Nanobody substitutions against a STAS domain-containing protein from Propionispora

Target sequence: MSIWSKLDFRQVTITVSGEMFAEHVDMLKHNLLDRLQYGYHRVLLDMNSVREFPVSLIAVLAELRQRFAKHGGELVIDYQNGMIREWDS

Starting nanobody, numbered sequentially along the chain: QVQLVESGGGLVQAGASLRLSCAASGSISSSSIVAAGWYRQAPGKQRELVAAISWSSGSTNYADSVKGRFTISRDRAKNMVYLQMNSLKPEDTAVYYCNFWYTRGGYLTDSWGQGTQVTVSS

A model of the two together, with the target as the first chain:
């Protein structure tokens, strides 16, 4: 798994690629919480290059989207360009 | 837009069982749903994960505090998710929220229900 970030007009783009396993979910969670704590309340999570991820990521993303919203911001998740894929555990 | 309606909450004695249900309706199709889950929030505490389920594979994830007692399941034909809660304890008292994740216009997004109260008396 790879994580990349880009700053553009107070929006942070975080790009994740490859296969994501359970241990990577914690890494991503902490990265996103750090961005929120540092004052970046608008984050684009680009997951278009992610092939698979565990259902535990969804639980984390659900909590995080609520936290971003409480700060007046937004966590936006770009995934598979709108195509629906089956998720594996 | 998308509407989620929880049901099945209530007041029960410790050791009892409850089954929560959540139906997703509106501008959502079963083919766009990616995952669903249940969260809970007790007074003065942060909302926490209880259980999540992958829509296609059925793979599950549970909070440690509910493993062995709670079971999440889904009905893909009805766009429904369920939480079977057995051996309930007073510490399970909370408002329970369902959450669905789905794709729309190239984005992965979610919706939340309004919540259903579960109260477990000793």
């Amino acid at each position: 798994m790879s994580i990349w970030s880009k700053l553009d007009f107070r929006q942070v783009t975080i790009t994740v690629s490859g296969e994501m396993f359970a241990e990577h979910v914690d890494m991503l969670k902490h990265n996103l919480l750090d961005r929120l704590q540092y004052g970046y309340h608008r984050v684009l999570l680009d997951m278009n290059s992610v092939r698979e991820f565990p259902v535990s990521l969804i639980a984390v993303l659900a909590e995080l989207r609520q936290r971003f919203a409480k700060h007046g911001g937004e966590l936006v998740i770009d995934y598979q360009n709108g195509m629906i894929r089956e998720w594996d555990s | 837009q998308v509407q989620l309606v929880e049901s099945g909450g209530g007041l029960v004695q410790a050791g009892a069982s409850l089954r929560l249900s959540c139906a997703a309706s509106g501008s959502i199709s079963s083919s766009s749903i990616v995952a669903a889950g249940w969260y809970r929030q007790a007074p003065g505490k942060q909302r926490e994960l209880v259980a999540a389920i992958s829509w296609s594979s059925g793979s599950t994830n549970y909070a440690d505090s509910v493993k062995g007692r709670f079971t999440i399941s889904r009905d893909r034909a009805k766009n429904m998710v369920y939480l079977q809660m057995n051996s309930l304890k007073p510490e399970d008292t909370a408002v329970y929220y369902c959450n669905f994740w789905y794709t729309r216009g190239g984005y992965l997004t979610d919706s939340w229900g309004q919540g259903t109260q579960v109260t477990v008396s000793s």

All structures and binding changes here are computed predictions, not measurements.

1. Problem: In the nanobody's CDR3, G106 and L108 form backbone hydrogen bonds with target Y79 and I77 respectively, and L108 lies against both. T109 hydrogen-bonds to target R65. Explain whether G106N, L108Y and T109W together gain or lose predicted affinity compared with the starting design. Solution: They lose a great deal, and no reliable complex emerges. Bulkier residues may disrupt the backbone pairing, though no single substitution can be blamed.

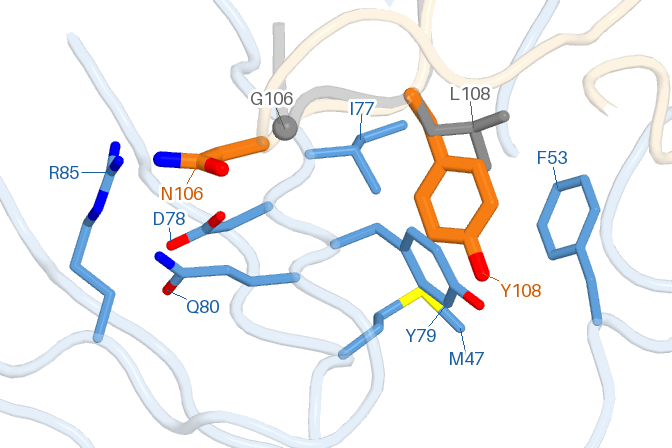
Nanobody L108Y and G106N near target I77, Y79 and Q80, with old side chains gray, new ones orange and target residues blue. These views use one predicted model apiece and draw its polar contacts as dashes; a bond that most other predictions lack is treated as absent in the text.

2. Problem: Is L108Y alone, replacing the leucine against target I77 and Y79, a predicted upgrade? Solution: No, a downgrade, again with uncertain placement. A rigid, polar-tipped ring probably fits this hydrophobic spot less well than leucine. The starting sequence remains the working design.

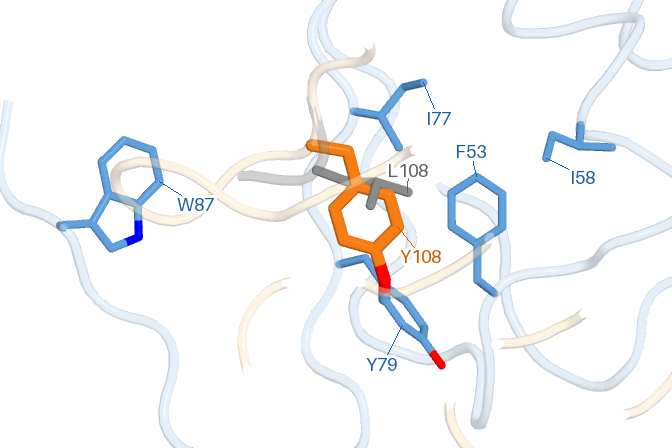
L108Y near target F53, I77 and Y79.

3. Problem: In CDR2, S54 touches target V55 and S57 has no steady partner, while CDR3's Y107 covers target V76 and D78. Are S54E, S57E and Y107F predicted to strengthen or weaken binding? Solution: Neither; predicted binding stays about the same, and they are not kept. E54 and F107 retain the old contacts, suggesting that the tyrosine hydroxyl is dispensable, and E57 finds none. Nanobody R47 gains a hydrogen bond to target Q66, and nanobody N61 reaches target V55, without net benefit.

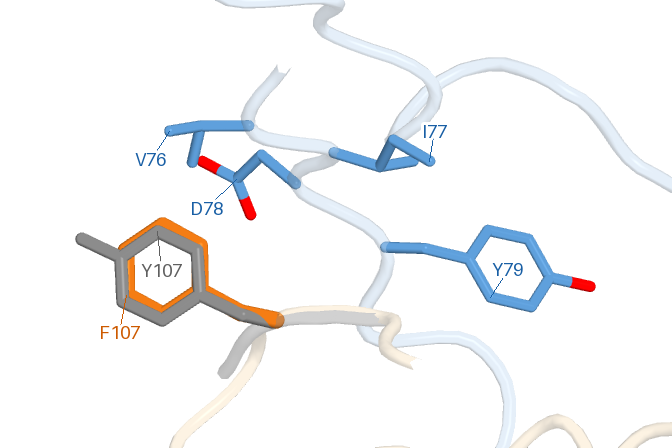
Y107F beside target V76 and D78.

4. Problem: In CDR1, V34 lacks a steady contact and A35 meets target I58. CDR3's T109 bonds to target R65. Does a design with V34L, A35T and T109Q gain or lose predicted affinity? Solution: It loses heavily and is set aside. Threonine might crowd target I58, but without a dependable structure the cause stays open.

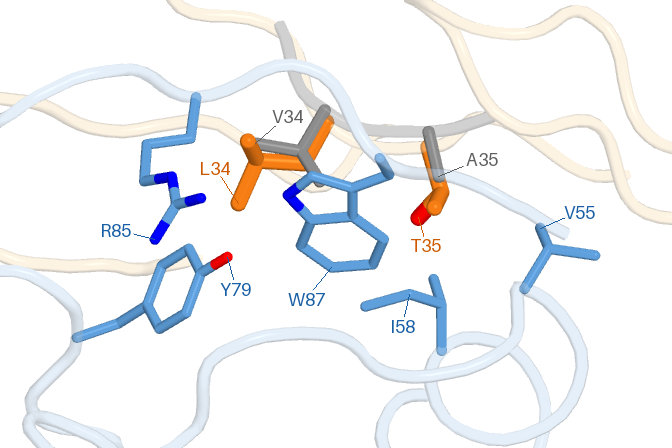
A35T and V34L overlaid on the earlier pose, near target V55, I58 and Y79.

5. Problem: Nanobody S56 has no steady partner, T103 grazes target Y79, Y107 covers target V76 and D78, and D110 forms a salt bridge with target R65. Is combining S56V, T103Y, Y107W and D110E an upgrade? Solution: No, a large predicted downgrade, with no trustworthy binding mode. Every side chain grows, so crowding is plausible, and glutamate's extra length could misplace the charge.

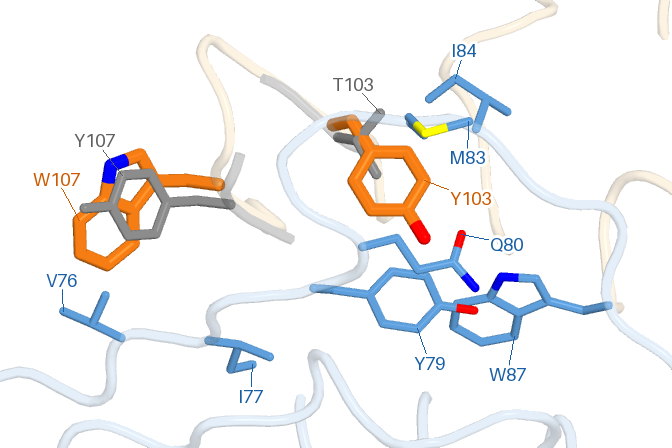
Y107W and T103Y overlaid on the earlier pose, near target V76, I77 and Y79.

6. Problem: T109L removes the CDR3 hydroxyl that can hydrogen-bond to target R65. Is it predicted to strengthen or weaken binding? Solution: It is predicted to strengthen it, and this becomes the working design. L109 only brushes target R65, but the backbone of nanobody L108 now hydrogen-bonds to that arginine. Leucine may help by settling the loop rather than through contacts of its own.

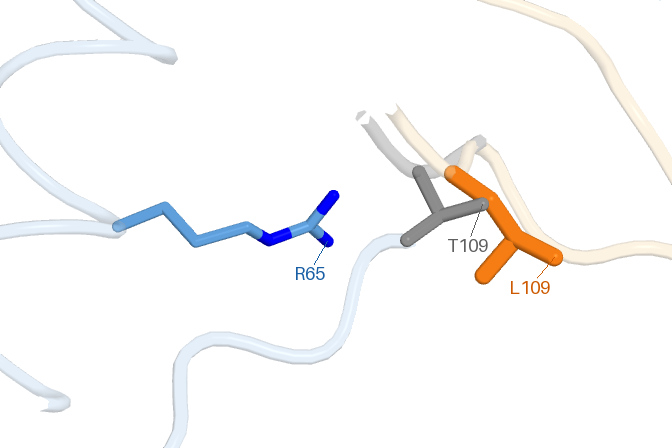
T109L beside target R65.

7. Problem: In the working design, V34 rests against target F53 and Y79, S54 against target V55, and T103 against target Y79; S31 has no steady contact. Explain whether S31N, V34L, S54A and T103S gain or lose predicted affinity. Solution: They lose a lot, and the complex becomes uncertain. V34L has now appeared in two failing combinations, which makes it suspect without proving it responsible.

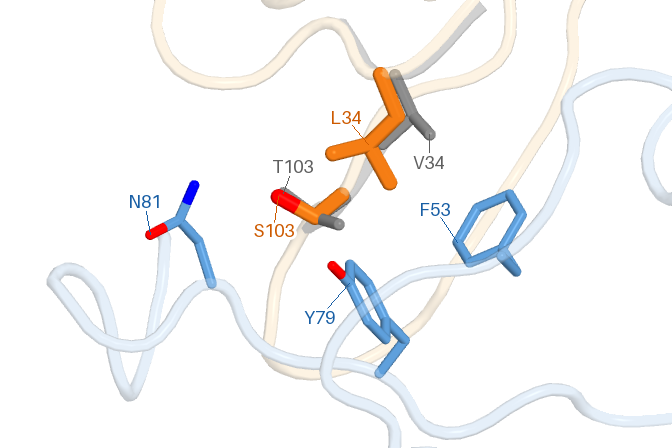
V34L and T103S near target F53, Y79 and N81.

8. Problem: Nanobody V34 meets target F53 and Y79, I53 grazes target V55, and S57 has no steady partner. CDR3's W101 lies across target I58, L61, A62 and R65. Is the set V34T, I53M, S57G and W101F an upgrade? Solution: Yes, a predicted upgrade, and all four are carried forward. F101 covers the same helix face, M53 still grazes target V55, T34 shifts toward target G82 and I84, and G57 brushes target E86. Nanobody S54 reaches target I84, S56 hydrogen-bonds to target E86, and framework Y39 gains target A59, although L108 loses its bond to target R65. A smaller ring and a flexible glycine may let CDR2 approach the target's C-terminal loop.

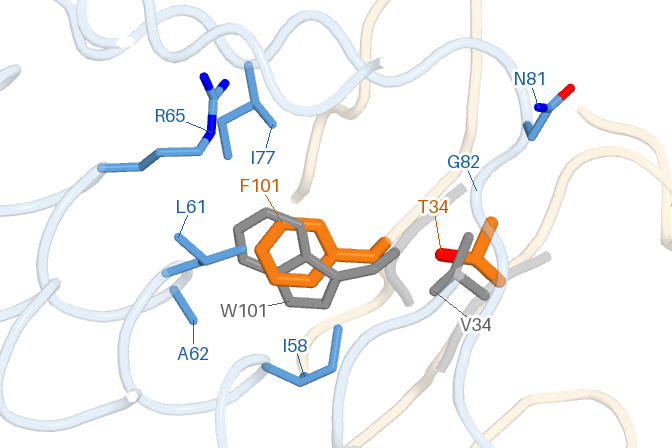
W101F and V34T near target I58, L61, A62, R65 and G82.

9. Problem: M53I, G57S and F101W restore the original residues while retaining T34. Nanobody M53 and G57 lightly touch target V55 and E86 respectively, and F101 covers the target helix. Is predicted binding strengthened or weakened? Solution: Weakened, so the working design stands. W101 covers the same residues and L108 regains its bond to target R65, but CDR2 loses its contact with target I84 and hydrogen bonds to target E86. The reverted trio evidently matters as a group; T34 alone does not sustain the gain.

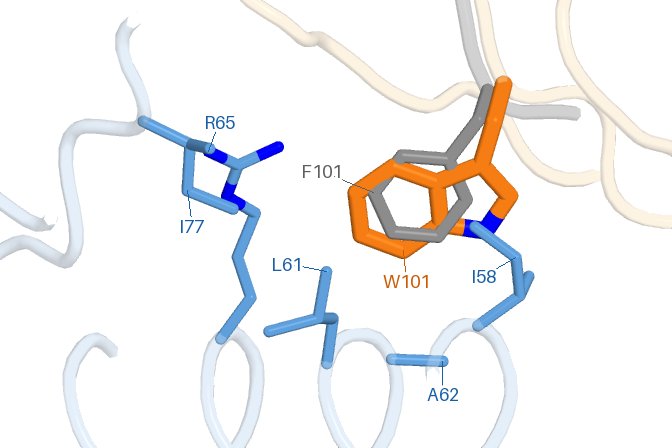
F101W against target I58, L61, A62 and R65.

10. Problem: Nanobody S56 bonds to target E86, G106 pairs with the backbone of target Y79, and Y107 covers target V76 and D78. L108 nestles among target F53, I77 and Y79. Do S56D, G106K, Y107V and L108S together gain or lose predicted affinity? Solution: They lose sharply, leaving no credible placement. Aspartate could repel target E86, while valine and serine offer less hydrophobic surface; these effects cannot be separated.

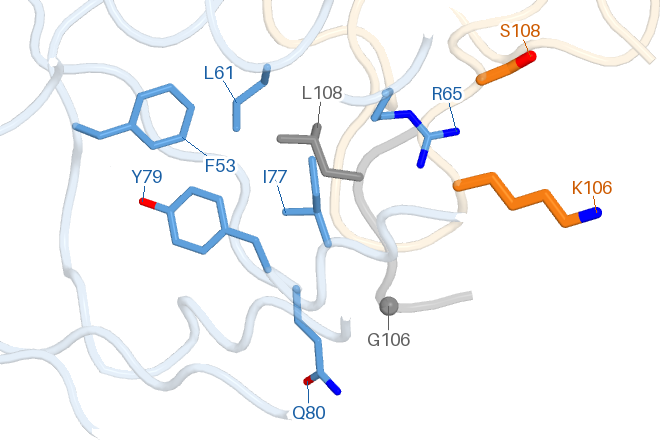
L108S and G106K overlaid on the earlier pose, near target F53, I77 and Y79.

11. Problem: CDR2's S59 touches target V55 and bonds to the backbone of target R85 and E86. F101 covers the target helix, and L108 meets target F53, I77 and Y79. Is a design with S59Y, F101T and L108F an upgrade? Solution: No, a steep predicted downgrade, with no reliable structure. Threonine probably leaves the helix underfilled, and either new ring could crowd its surroundings.

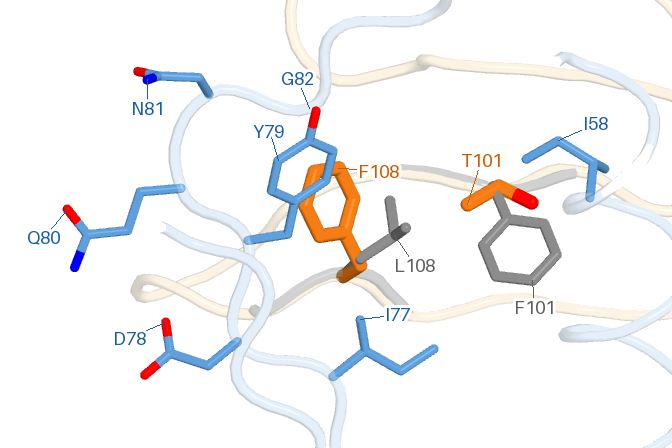
L108F and F101T overlaid on the earlier pose, near target I58, I77 and Y79.

12. Problem: CDR3's D110 forms a salt bridge with target R65. Is D110T predicted to strengthen or weaken binding? Solution: It is predicted to weaken it greatly, and the nanobody is no longer placed with confidence. Neutral threonine cannot balance arginine's charge, so this lone substitution points to the salt bridge as an anchor.

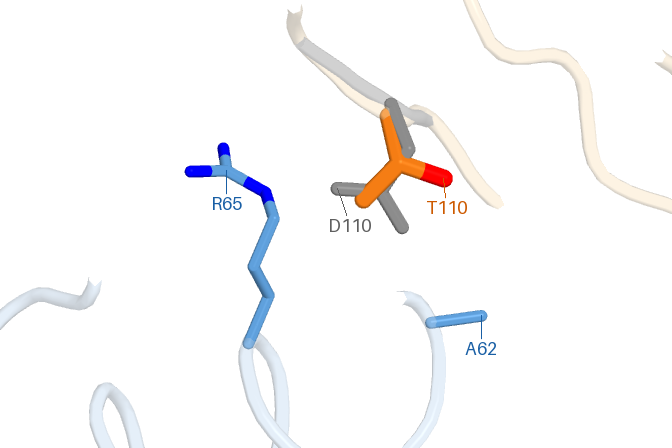
D110T overlaid on the earlier pose, near target A62 and R65.

13. Problem: Nanobody S56 bonds to target E86, Y107 covers target V76 and D78, and L109 brushes target R65. Explain whether S56G, Y107F and L109I gain or lose predicted affinity. Solution: They gain affinity in the prediction and join the working design. G56 bonds to target E86 through its backbone, while F107 and I109 keep their predecessors' contacts. Glycine may ease the CDR2 turn and isoleucine may favor an extended CDR3, but the contacts alone do not explain the gain.

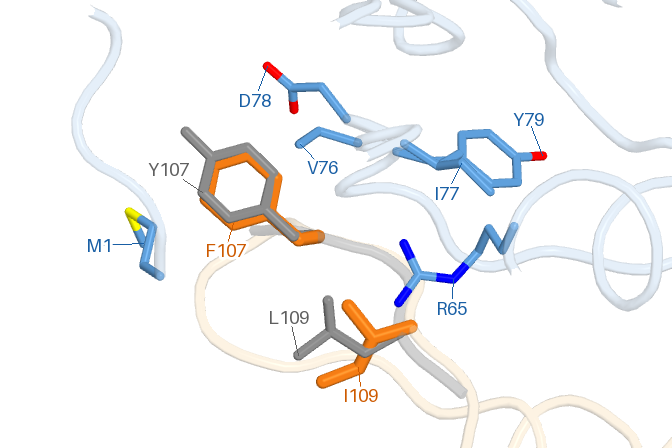
Y107F and L109I near target R65, V76 and D78.

14. Problem: CDR2's A52 only just reaches target V55. Is A52Y an upgrade? Solution: No, a large predicted downgrade, despite added contacts. Y52 presses against target I58 and A59, nanobody Y39 bonds to the backbone of target A59, and F101 reaches target I77. The contacts do not account for the loss; the ring may strain a close fit.

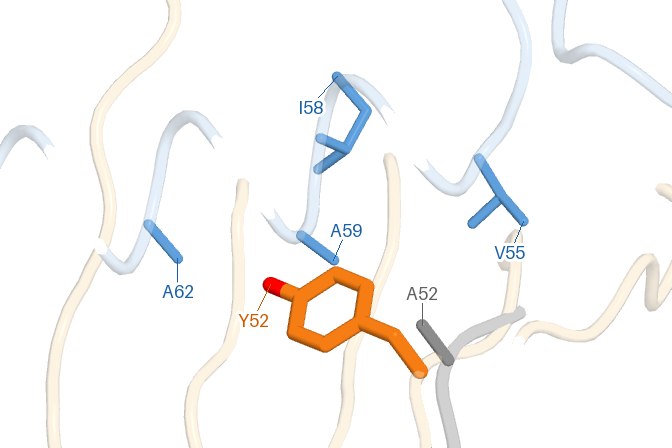
A52Y near target V55, I58 and A59.

15. Problem: Nanobody S54 touches target I84 and hydrogen-bonds to target E86. Is S54F predicted to strengthen or weaken binding? Solution: Neither; predicted binding barely changes, and serine stays. F54 turns instead to target F53, P54, V55 and I58, so new hydrophobic contact seems to offset the lost interactions.

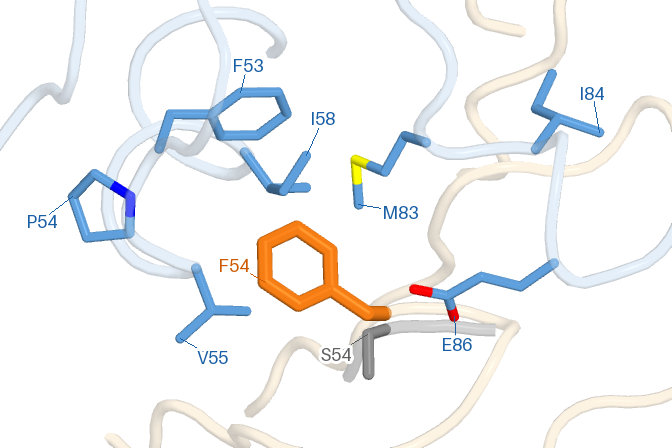
S54F among target F53, P54, V55, I58, I84 and E86.

16. Problem: Nanobody T34 meets target G82 and I84, G56 bonds to target E86, F101 covers the target helix, and T103 grazes target Y79 and G82. Do T34V, G56S, F101W and T103V together gain or lose predicted affinity? Solution: They lose substantially and are dropped. V34 retains only target I84, V103 only skims target Y79, and S56 has no steady contact, although W101 adds target I77. Both designs that restore W101 lose CDR2 bonding to target E86, suggesting that this bonding matters, though neither isolates the tryptophan.

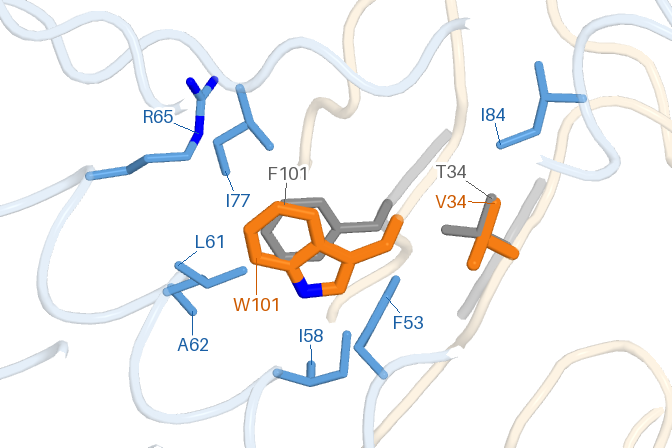
F101W and T34V near target I58, L61, R65, I77 and I84.

17. Problem: Nanobody L108 sits among target F53, I77 and Y79 and pairs with the backbone of target I77. Is L108F alone an upgrade? Solution: No, a severe predicted downgrade, with no convincing complex. Since tyrosine also fares worse here, the likely obstacle is the ring's size and shape rather than a hydroxyl.

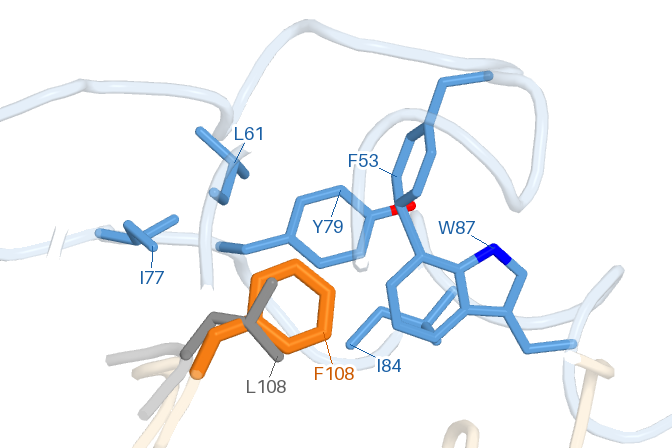
L108F near target F53, L61, I77 and Y79.

Design 13 is the best overall, with far better predicted binding than the start and a confidently modelled interface. It carries V34T, I53M, S56G, S57G, W101F, Y107F and T109I.

Final sequence: QVQLVESGGGLVQAGASLRLSCAASGSISSSSITAAGWYRQAPGKQRELVAAMSWGGGSTNYADSVKGRFTISRDRAKNMVYLQMNSLKPEDTAVYYCNFFYTRGGFLIDSWGQGTQVTVSS

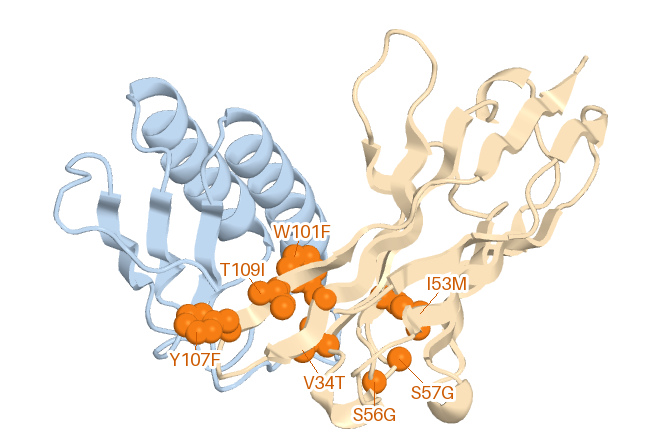
The final complex, with the target pale blue, the nanobody pale orange and side chains that differ from the start as orange spheres.

The predictions favor a CDR3 that pairs its backbone with target I77 and Y79, with glycine at 106 and leucine at 108. They favor aspartate at 110 opposite target R65, and an aliphatic residue at 109. Phenyl rings suit 101, over target I58, L61, A62 and R65, and 107, over target V76 and D78. Framework Y39, L49 and W112 complete the cover of target A59 and A62.

Along the target's C-terminal loop, the predictions favor small or polar nanobody residues: T34 by target G82 and I84, and a glycine- and serine-rich CDR2 bonding to target R85 and E86. Much of this support comes from combined substitutions, and position 54 also tolerates phenylalanine. The clearest things to avoid are aromatic rings at 108, tyrosine at 52 and loss of the charge at 110.